# Substitutions in a minibinder against a FadR/GntR family regulator

The target was a FadR/GntR family transcriptional regulator from Gammaproteobacteria.

Target sequence: MITSSTVVNSVVEKLRAALARGQWRSGDMLPGQRELAEQLGISRPSLREAVTVLETLGLVRSMPGKGVVVLEASLDEQPATDSGVAGASLEDVLQLRYTLEPFIVGLVAQSISSKEVGQLRLTLMDMREALDANDSEAGMNAYIAFHEELFTLTSNPIFQNVVQQTSNALKQ

Starting binder: QSFLDELLELMYELAEIILEMLERMKERREKFKKKKKGGKDDDDGEDFFEKAADKVMKRLKKLWKMIIKVMEKYKKEEELKQ

Predicted structure:
């Protein structure tokens, strides 16, 4: 993790809190990213990463040519109508994790204990054993377990929900 | 089927790098705690932390690009069968 990931986490928390307080309503447009980055005192790439995280969480949506629109500003997202994430391809899930994973690792690194490192190592060992046995299903399951544990260590229930939903798509 | 095996190997390598980074950062955090009793300036420690994290991040991005390329190759092969 780099310094910008710490800044991105701060921006995500500020935007999430503002959405939860109702500062912006569902359907509202966020300020332009240049203007918002200046207000927060961060680089535009860091803000873009934070917006991507918020979009992944279902809190905002990027609309080409129009900007970023606020969706529902609560944690009670229940599109569980089966298909919000279930319609995603393996590539979509991996792209999402590529975006989030460096940010998540940076958060976990600030507080992870020796016990928690050991727990992650055990799931990685399970994955290695499955790959050595050519058991692709067990290997995928172990990979999923590793990342579910990693995201759980953030203590952020939104990230925990995202990893669980994308894990279901990966089991396909 | 060999595509899935190749993908899983790359994903394992990514996970291993993540775990190694987490362990190293935990160890460095513990070293900072000991040095701080001397009241010294810790800016050098944070700069080194930042450089180490940046190095791991570049490797993770490289591995992700390889994973994406493998997936795109497989996707094109599936389309040609149709």
């Amino acid at each position: 993790m780099i310094t910008s990931s710490t800044v991105v986490n701060s921006v995500v928390e500020k935007l999430r809190a503002a959405l939860a307080r109702g500062q912006w309503r569902s359907g509202d447009m966020l300020p332009g990213q240049r203007e918002l980055a200046e207000q927060l005192g961060i680089s535009r790439p860091s803000l873009r990463e934070a917006v991507t995280v918020l979009e992944t969480l279902g809190l905002v949506r990027s609309m080409p040519g129009k900007g970023v629109v606020v969706l529902e500003a609560s944690l009670d997202e229940q599109p569980a109508t089966d298909s919000g994430v279930a319609g995603a391809s393996l590539e979509d899930v991996l792209q999402l994790r590529y975006t989030l994973e460096p940010f998540i690792v940076g958060l976990v690194a600030q507080s992870i204990s020796s016990k928690e490192v050991g727990q992650l190592r055990l799931t990685l060992m399970d994955m290695r054993e499955a790959l050595d046995a050519n058991d692709s299903e067990a290997g995928m399951n172990a990979y999923i377990a590793f990342h579910e544990e990693l995201f759980t260590l953030t203590s952020n229930p939104i990230f925990q929900n995202v990893v669980q939903q994308t894990s279901n798509a990966l089991k396909q | 089927q060999s595509f899935l095996d190749e993908l899983l190997e790359l994903m394992y390598e990514l996970a291993e790098i993540i775990l190694e980074m987490l362990e190293r950062m935990k160890e460095r955090r513990e070293k900072f705690k000991k040095k701080k009793k001397g009241g010294k300036d810790d800016d050098d420690g944070e700069d080194f932390f930042e450089k180490a994290a940046d190095k791991v991040m570049k490797r993770l991005k490289k591995l992700w690009k390889m994973i994406i390329k493998v997936m795109e190759k497989y996707k094109k092969e599936e389309e040609l069968k149709q």

Every structure and every effect on binding described here was computed, not measured in an experiment.

## 1. L22F, E50K

With L22F and E50K in the binder, predicted binding was essentially unchanged, so the starting design remained the running best. In helix 1, F22 kept leucine's contacts with target V105, V108, A109 and I112 and also reached L120 and L150, suggesting room for a ring in this hydrophobic pocket. K50, in helix 2, made no lasting contact, and binder K75 lost its salt bridge to target E91.

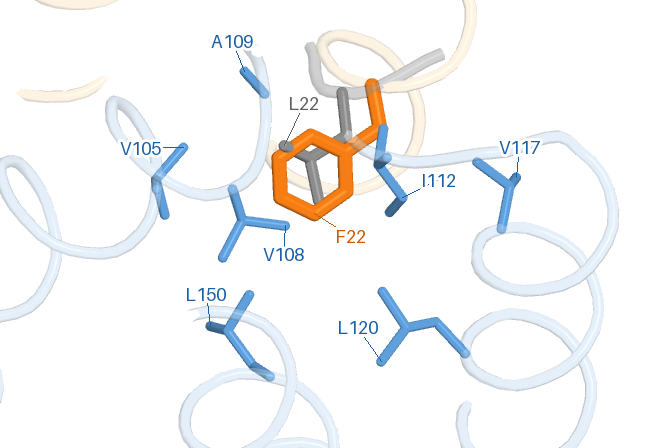
L22F beside target V105, I112, L120 and L150, with the old side chain gray, the new one orange and target residues blue. These views use one predicted model apiece and draw its polar contacts as dashes; a bond that most other predictions lack is treated as absent in the text.

## 2. L22R, A53L

The variant carrying L22R and A53L was predicted to bind more weakly and was dropped. It could not be placed reliably on the target. Burying arginine's charge in the hydrophobic pocket was a plausible cause, though the added bulk at helix 2 position 53 may have contributed.

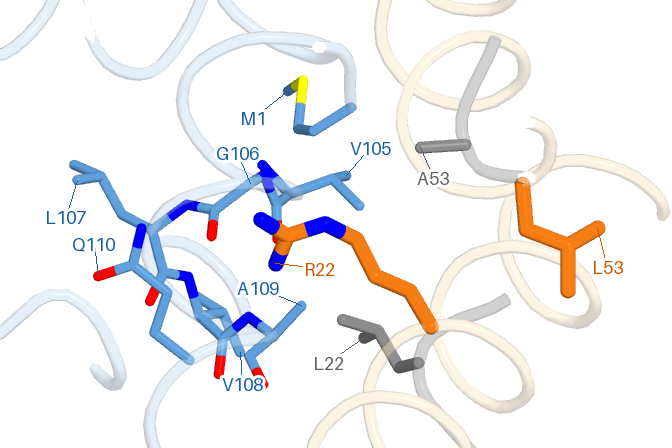
L22R and A53L, laid onto the earlier design's pose, near target V105, G106, V108 and A109.

## 3. L8Q, L22M

L8Q with L22M made the binder less likely to bind, by the model, and was discarded. No dependable pose emerged. L8 had rested against target L131, S136 and M140, a mostly nonpolar patch that probably suited glutamine poorly. Methionine kept position 22 hydrophobic, but its own effect was not isolated.

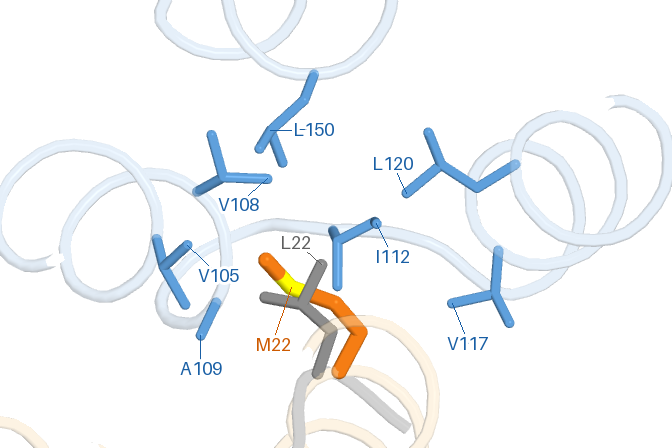
L22M among target V105, V108, I112 and L120.

## 4. E9N, A53G, M71V

After E9N, A53G and M71V, the modelled interaction was about as strong, and the running best stood. N9 gave up the salt bridge to target R128, suggesting that this pairing was dispensable. In helix 2, V71 traded target E91 for the nonpolar L90 and L94, while G53 stayed clear of the target.

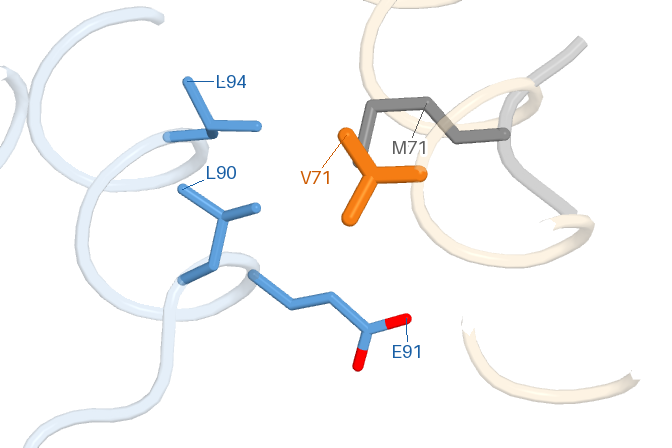
M71V with target L90, E91 and L94.

## 5. Y12I, R29H, I67W

Predicted binding was weaker with Y12I, R29H and I67W, which were not kept. The pose became uncertain. Y12 had covered target L124, M127, R128 and L131, and R29 had hydrogen-bonded to the target backbone at A109, Q110 and I112. Shorter side chains might have fallen short at either site, and tryptophan might have crowded target L94.

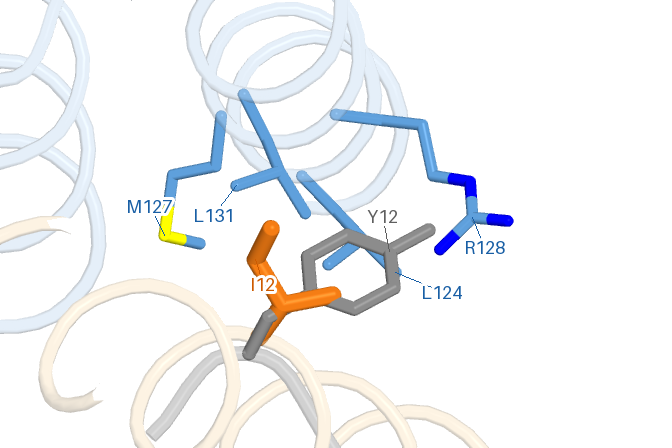
Y12I facing target L124, M127, R128 and L131.

## 6. L8Y, D54N

L8Y and D54N left predicted binding much as it was, and neither was carried forward. Y8 met target L131, S136 and M140 just as leucine had, so the patch apparently accepted a ring. Binder L4 and D5 lost their contacts with target S136, and position 54 remained off the interface.

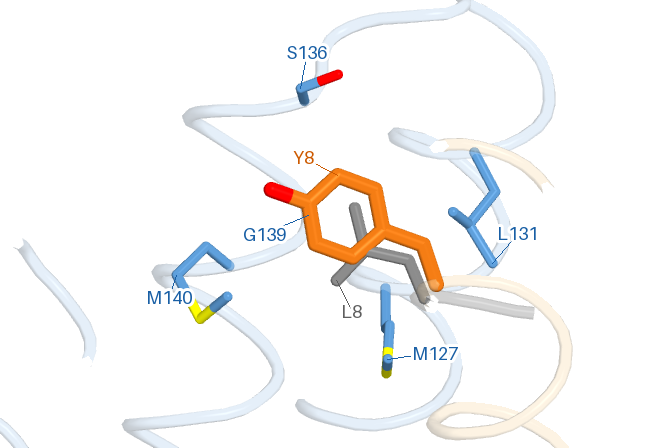
L8Y against target L131, S136 and M140.

## 7. Q1E, E50Y

With Q1E and E50Y, the binder was about as likely to bind, by the model, so the running best stayed. The original residues had only grazed the target, and neither replacement held a contact. A new hydrogen bond from binder W64 to target E101 brought no evident benefit.

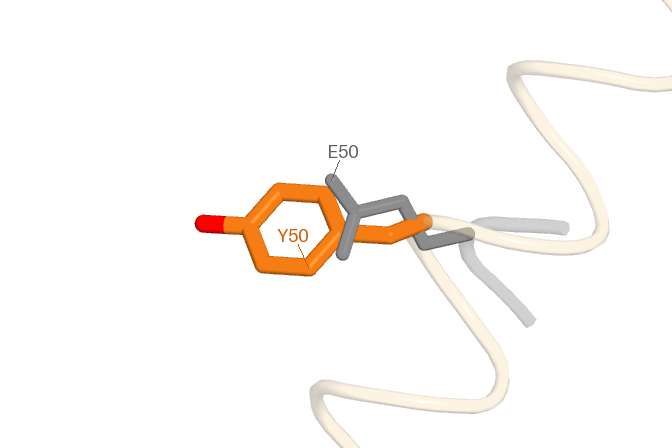
E50Y, with the old binder laid onto the new pose and no target residue close enough to draw.

## 8. E23K, E50M

E23K and E50M made no real difference to predicted binding and were set aside. E23 had touched target V117 and formed a salt bridge with R121, whereas K23 put a positive charge beside that arginine. Tolerance of this reversal suggested that the pair mattered little. M50 made no stable contact.

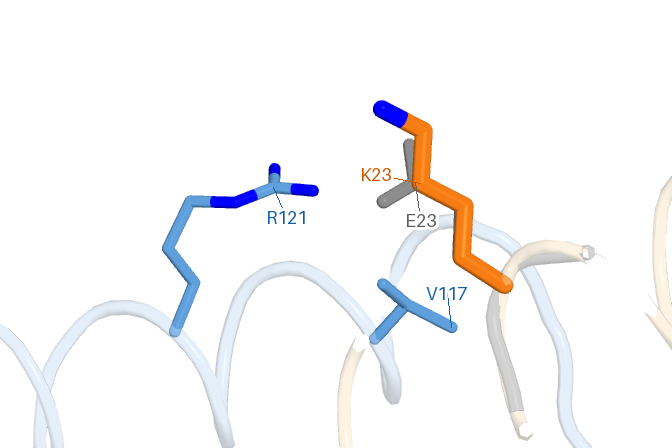
E23K near target V117 and R121.

## 9. Y12W, A15Y, E30M

The modelled interaction got weaker with Y12W, A15Y and E30M, and the variant was dropped. Its placement was unreliable. A15 had sat against target F146, one turn from binder Y12, so enlarging both to bulky aromatics may have overcrowded this face of helix 1. E30 had merely brushed target S114.

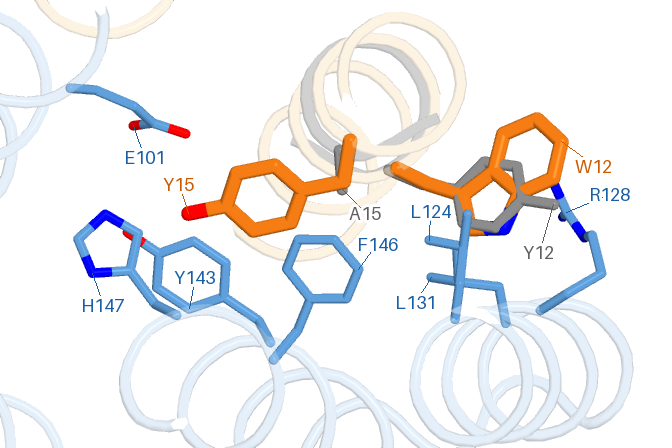
Y12W and A15Y near target L124, R128, Y143 and F146.

## 10. L4I, E50D, D54E, W64F

Together, L4I, E50D, D54E and W64F had little effect on predicted binding and were not adopted. F64 kept tryptophan's contact with target Y98 and exchanged L94 for Q95, while binder I67 settled against target L94, perhaps compensating. I4 only skimmed target S136, and positions 50 and 54 had no persistent partners.

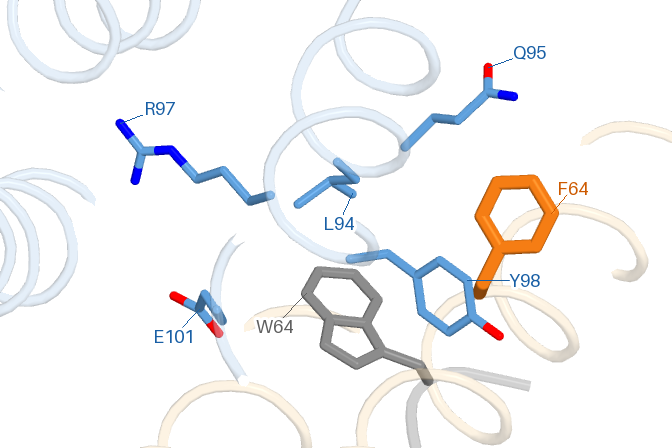
W64F beside target L94, Q95 and Y98.

## 11. A15L, E72R

With A15L and E72R, the binder was predicted to bind more tightly and became the running best. Alanine had reached only target F146, but L15 also met L124, Y143 and H147, apparently filling spare room with nonpolar surface. In helix 2, R72 formed a salt bridge to target E91 where glutamate had made no contact. Either substitution could have supplied the gain.

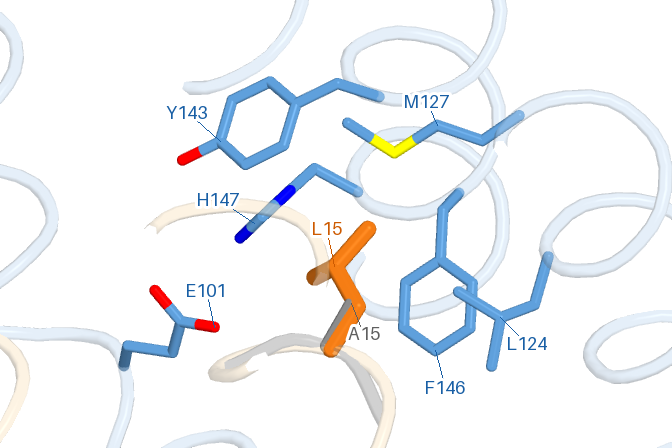
A15L among target L124, Y143, F146 and H147.

## 12. L8R, L15Q, R29E, E30Q

L8R, L15Q, R29E and E30Q made predicted binding far weaker, and all were discarded. No trustworthy pose was found. The variant put charged or polar groups at two hydrophobic sites, 8 and 15, and replaced R29 with a carboxylate unable to donate hydrogen bonds to the target backbone. These likely costs could not be separated.

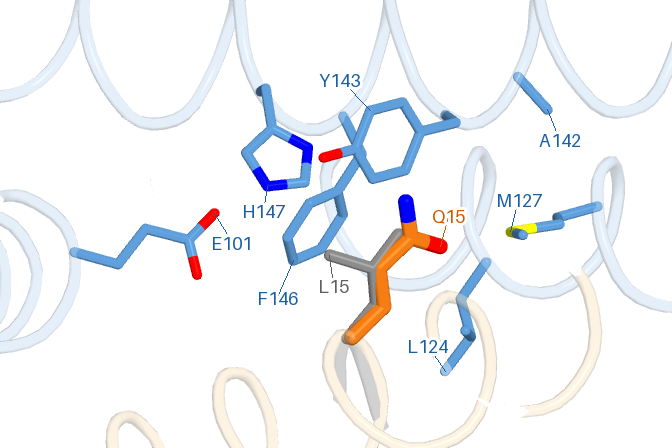
L15Q near target L124, Y143, F146 and H147.

## 13. L14Q, K65V

Predicted binding held level with L14Q and K65V, leaving the running best in place. L14 had hardly touched target E101, whereas Q14 hydrogen-bonded to both Y98 and E101. V65 lost a faint contact with target Y98. The new bonds may only have repaid the cost of taking polar groups out of water.

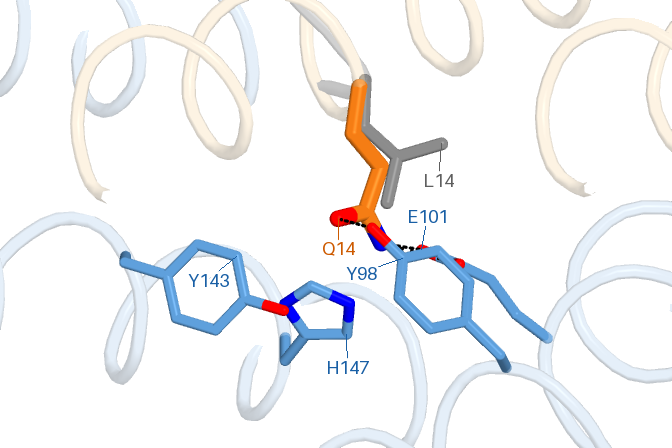
L14Q with target Y98 and E101.

## 14. Y12D, R29D

The Y12D and R29D variant was much less likely to bind, by the model, and was not retained. It had no reliable pose. Aspartate probably could neither replace the ring's packing around target L124 and M127 nor stand in for arginine at the target backbone near A109.

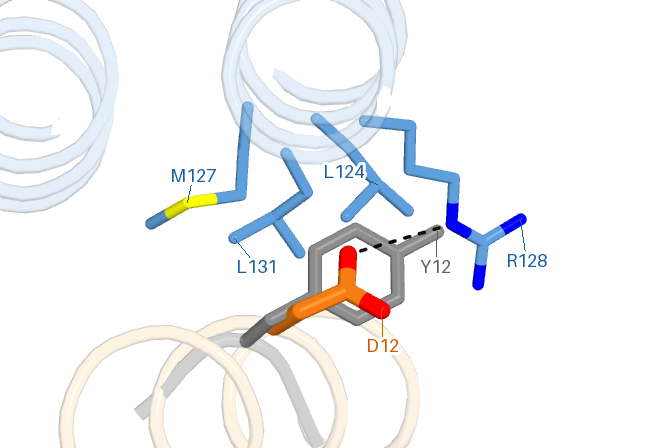
Y12D opposite target L124, M127, R128 and L131.

## 15. E16K, L60Y, I68M

The modelled interaction got stronger with E16K, L60Y and I68M, giving a new running best. In helix 2, L60 had made no lasting contact, but Y60 lay against target Y98, E101 and P102 and hydrogen-bonded to E101. M68 pressed closer to target E91, and K16 kept the contact with target L124. The added packing may have helped, although no substitution was tested alone. Binder R72 lost its salt bridge, so the gain did not depend on it.

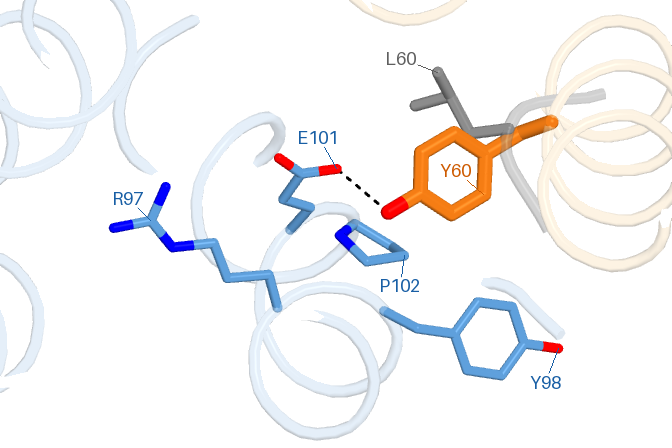
L60Y beside target Y98, E101 and P102.

## 16. L4M, L22F

Predicted binding was stronger with L4M and L22F, and both were carried forward. F22 added target I112, L120 and L150 to leucine's contacts with V105, V108 and A109. M4 touched the target only lightly, while binder M68 gained target L94 and Q95. Fuller occupation of the pocket was a plausible explanation, but L22F had brought no gain in variant 1, so the accompanying substitutions probably mattered.

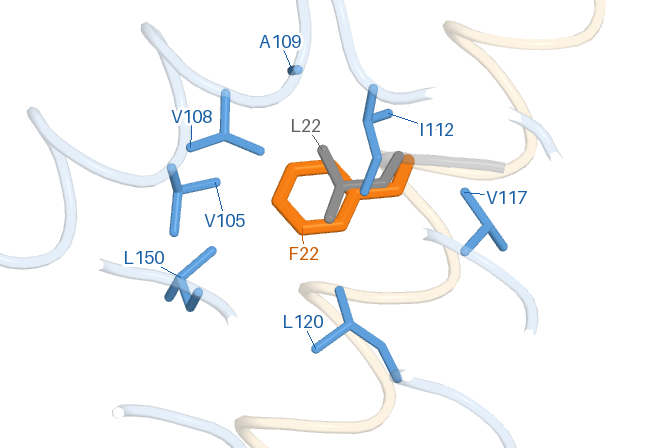
L22F near target I112, L120 and L150, with the old binder laid onto the new pose.

## 17. Q1M, K55Q, Y60S, K65R

With Q1M, K55Q, Y60S and K65R, the binder was more likely to bind, by the model, and replaced the running best. None of the new residues held a target contact, and S60 gave up tyrosine's packing and its hydrogen bond to target E101. Elsewhere, binder M21, K26 and F49 gained target A109, V117 and F103, respectively. The contacts did not clearly explain the improvement.

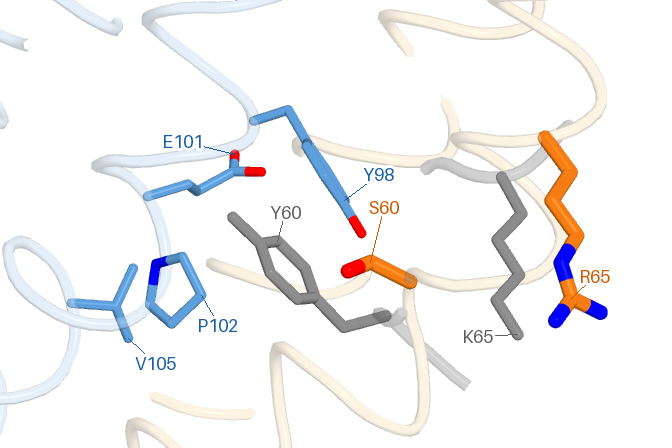
Y60S and K65R with target Y98, E101, P102 and V105.

## 18. L19Y, M21W

L19Y and M21W weakened predicted binding and were not kept. In helix 1, Y19 exchanged target L120 for V117, while W21 met the same V105 and A109 as methionine had. Binder L15 lost target L124, F49 lost target F103, and E23 lost its salt bridge. The larger rings may have disturbed the surrounding fit.

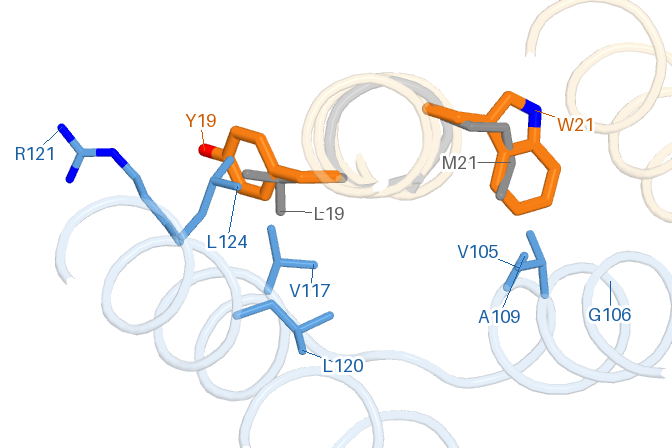
L19Y and M21W near target V105, A109, V117, L120 and L124.

## The final design

Variant 17 was the overall best and was predicted to bind far more tightly than the start.

Final binder: MSFMDELLELMYELLKIILEMFERMKERREKFKKKKKGGKDDDDGEDFFEKAADQVMKRSKKLWRMIMKVMRKYKKEEELKQ

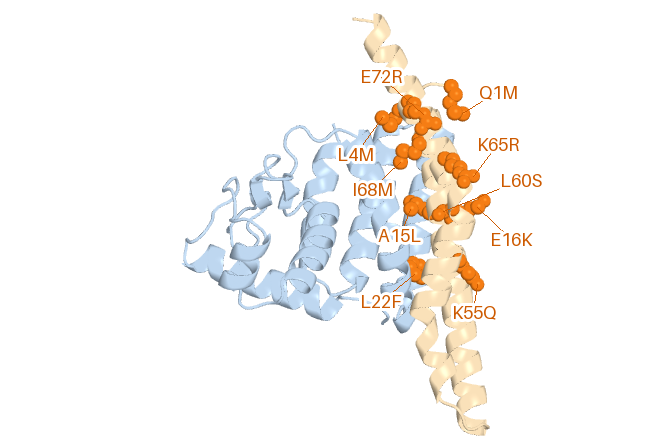
The final complex, with the target pale blue, the binder pale orange and side chains that differ from the start as orange spheres.

The predictions favor a hydrophobic stripe along binder helix 1: leucine or tyrosine at 8 against target L131 and M140, tyrosine at 12 across L124 to L131, leucine at 15 against Y143 and F146, leucine at 19 beside L120, and leucine or phenylalanine at 22 in the V105/V108 pocket. They also favor keeping R29 to donate hydrogen bonds to the target backbone at A109 and I112. Helix 2 adds mostly nonpolar packing through F49, M57, W64, M68 and M71, with some latitude at 64 and 71.

Because substitutions came in groups, individual preferences remain inferences. The predictions argue against polar or charged residues at 8, 15 and 22, replacing Y12 together with R29, and pairs of bulkier rings at 12 and 15 or at 19 and 21. Peripheral salt bridges and extra hydrogen bonds appear to matter less than well-fitted nonpolar side chains.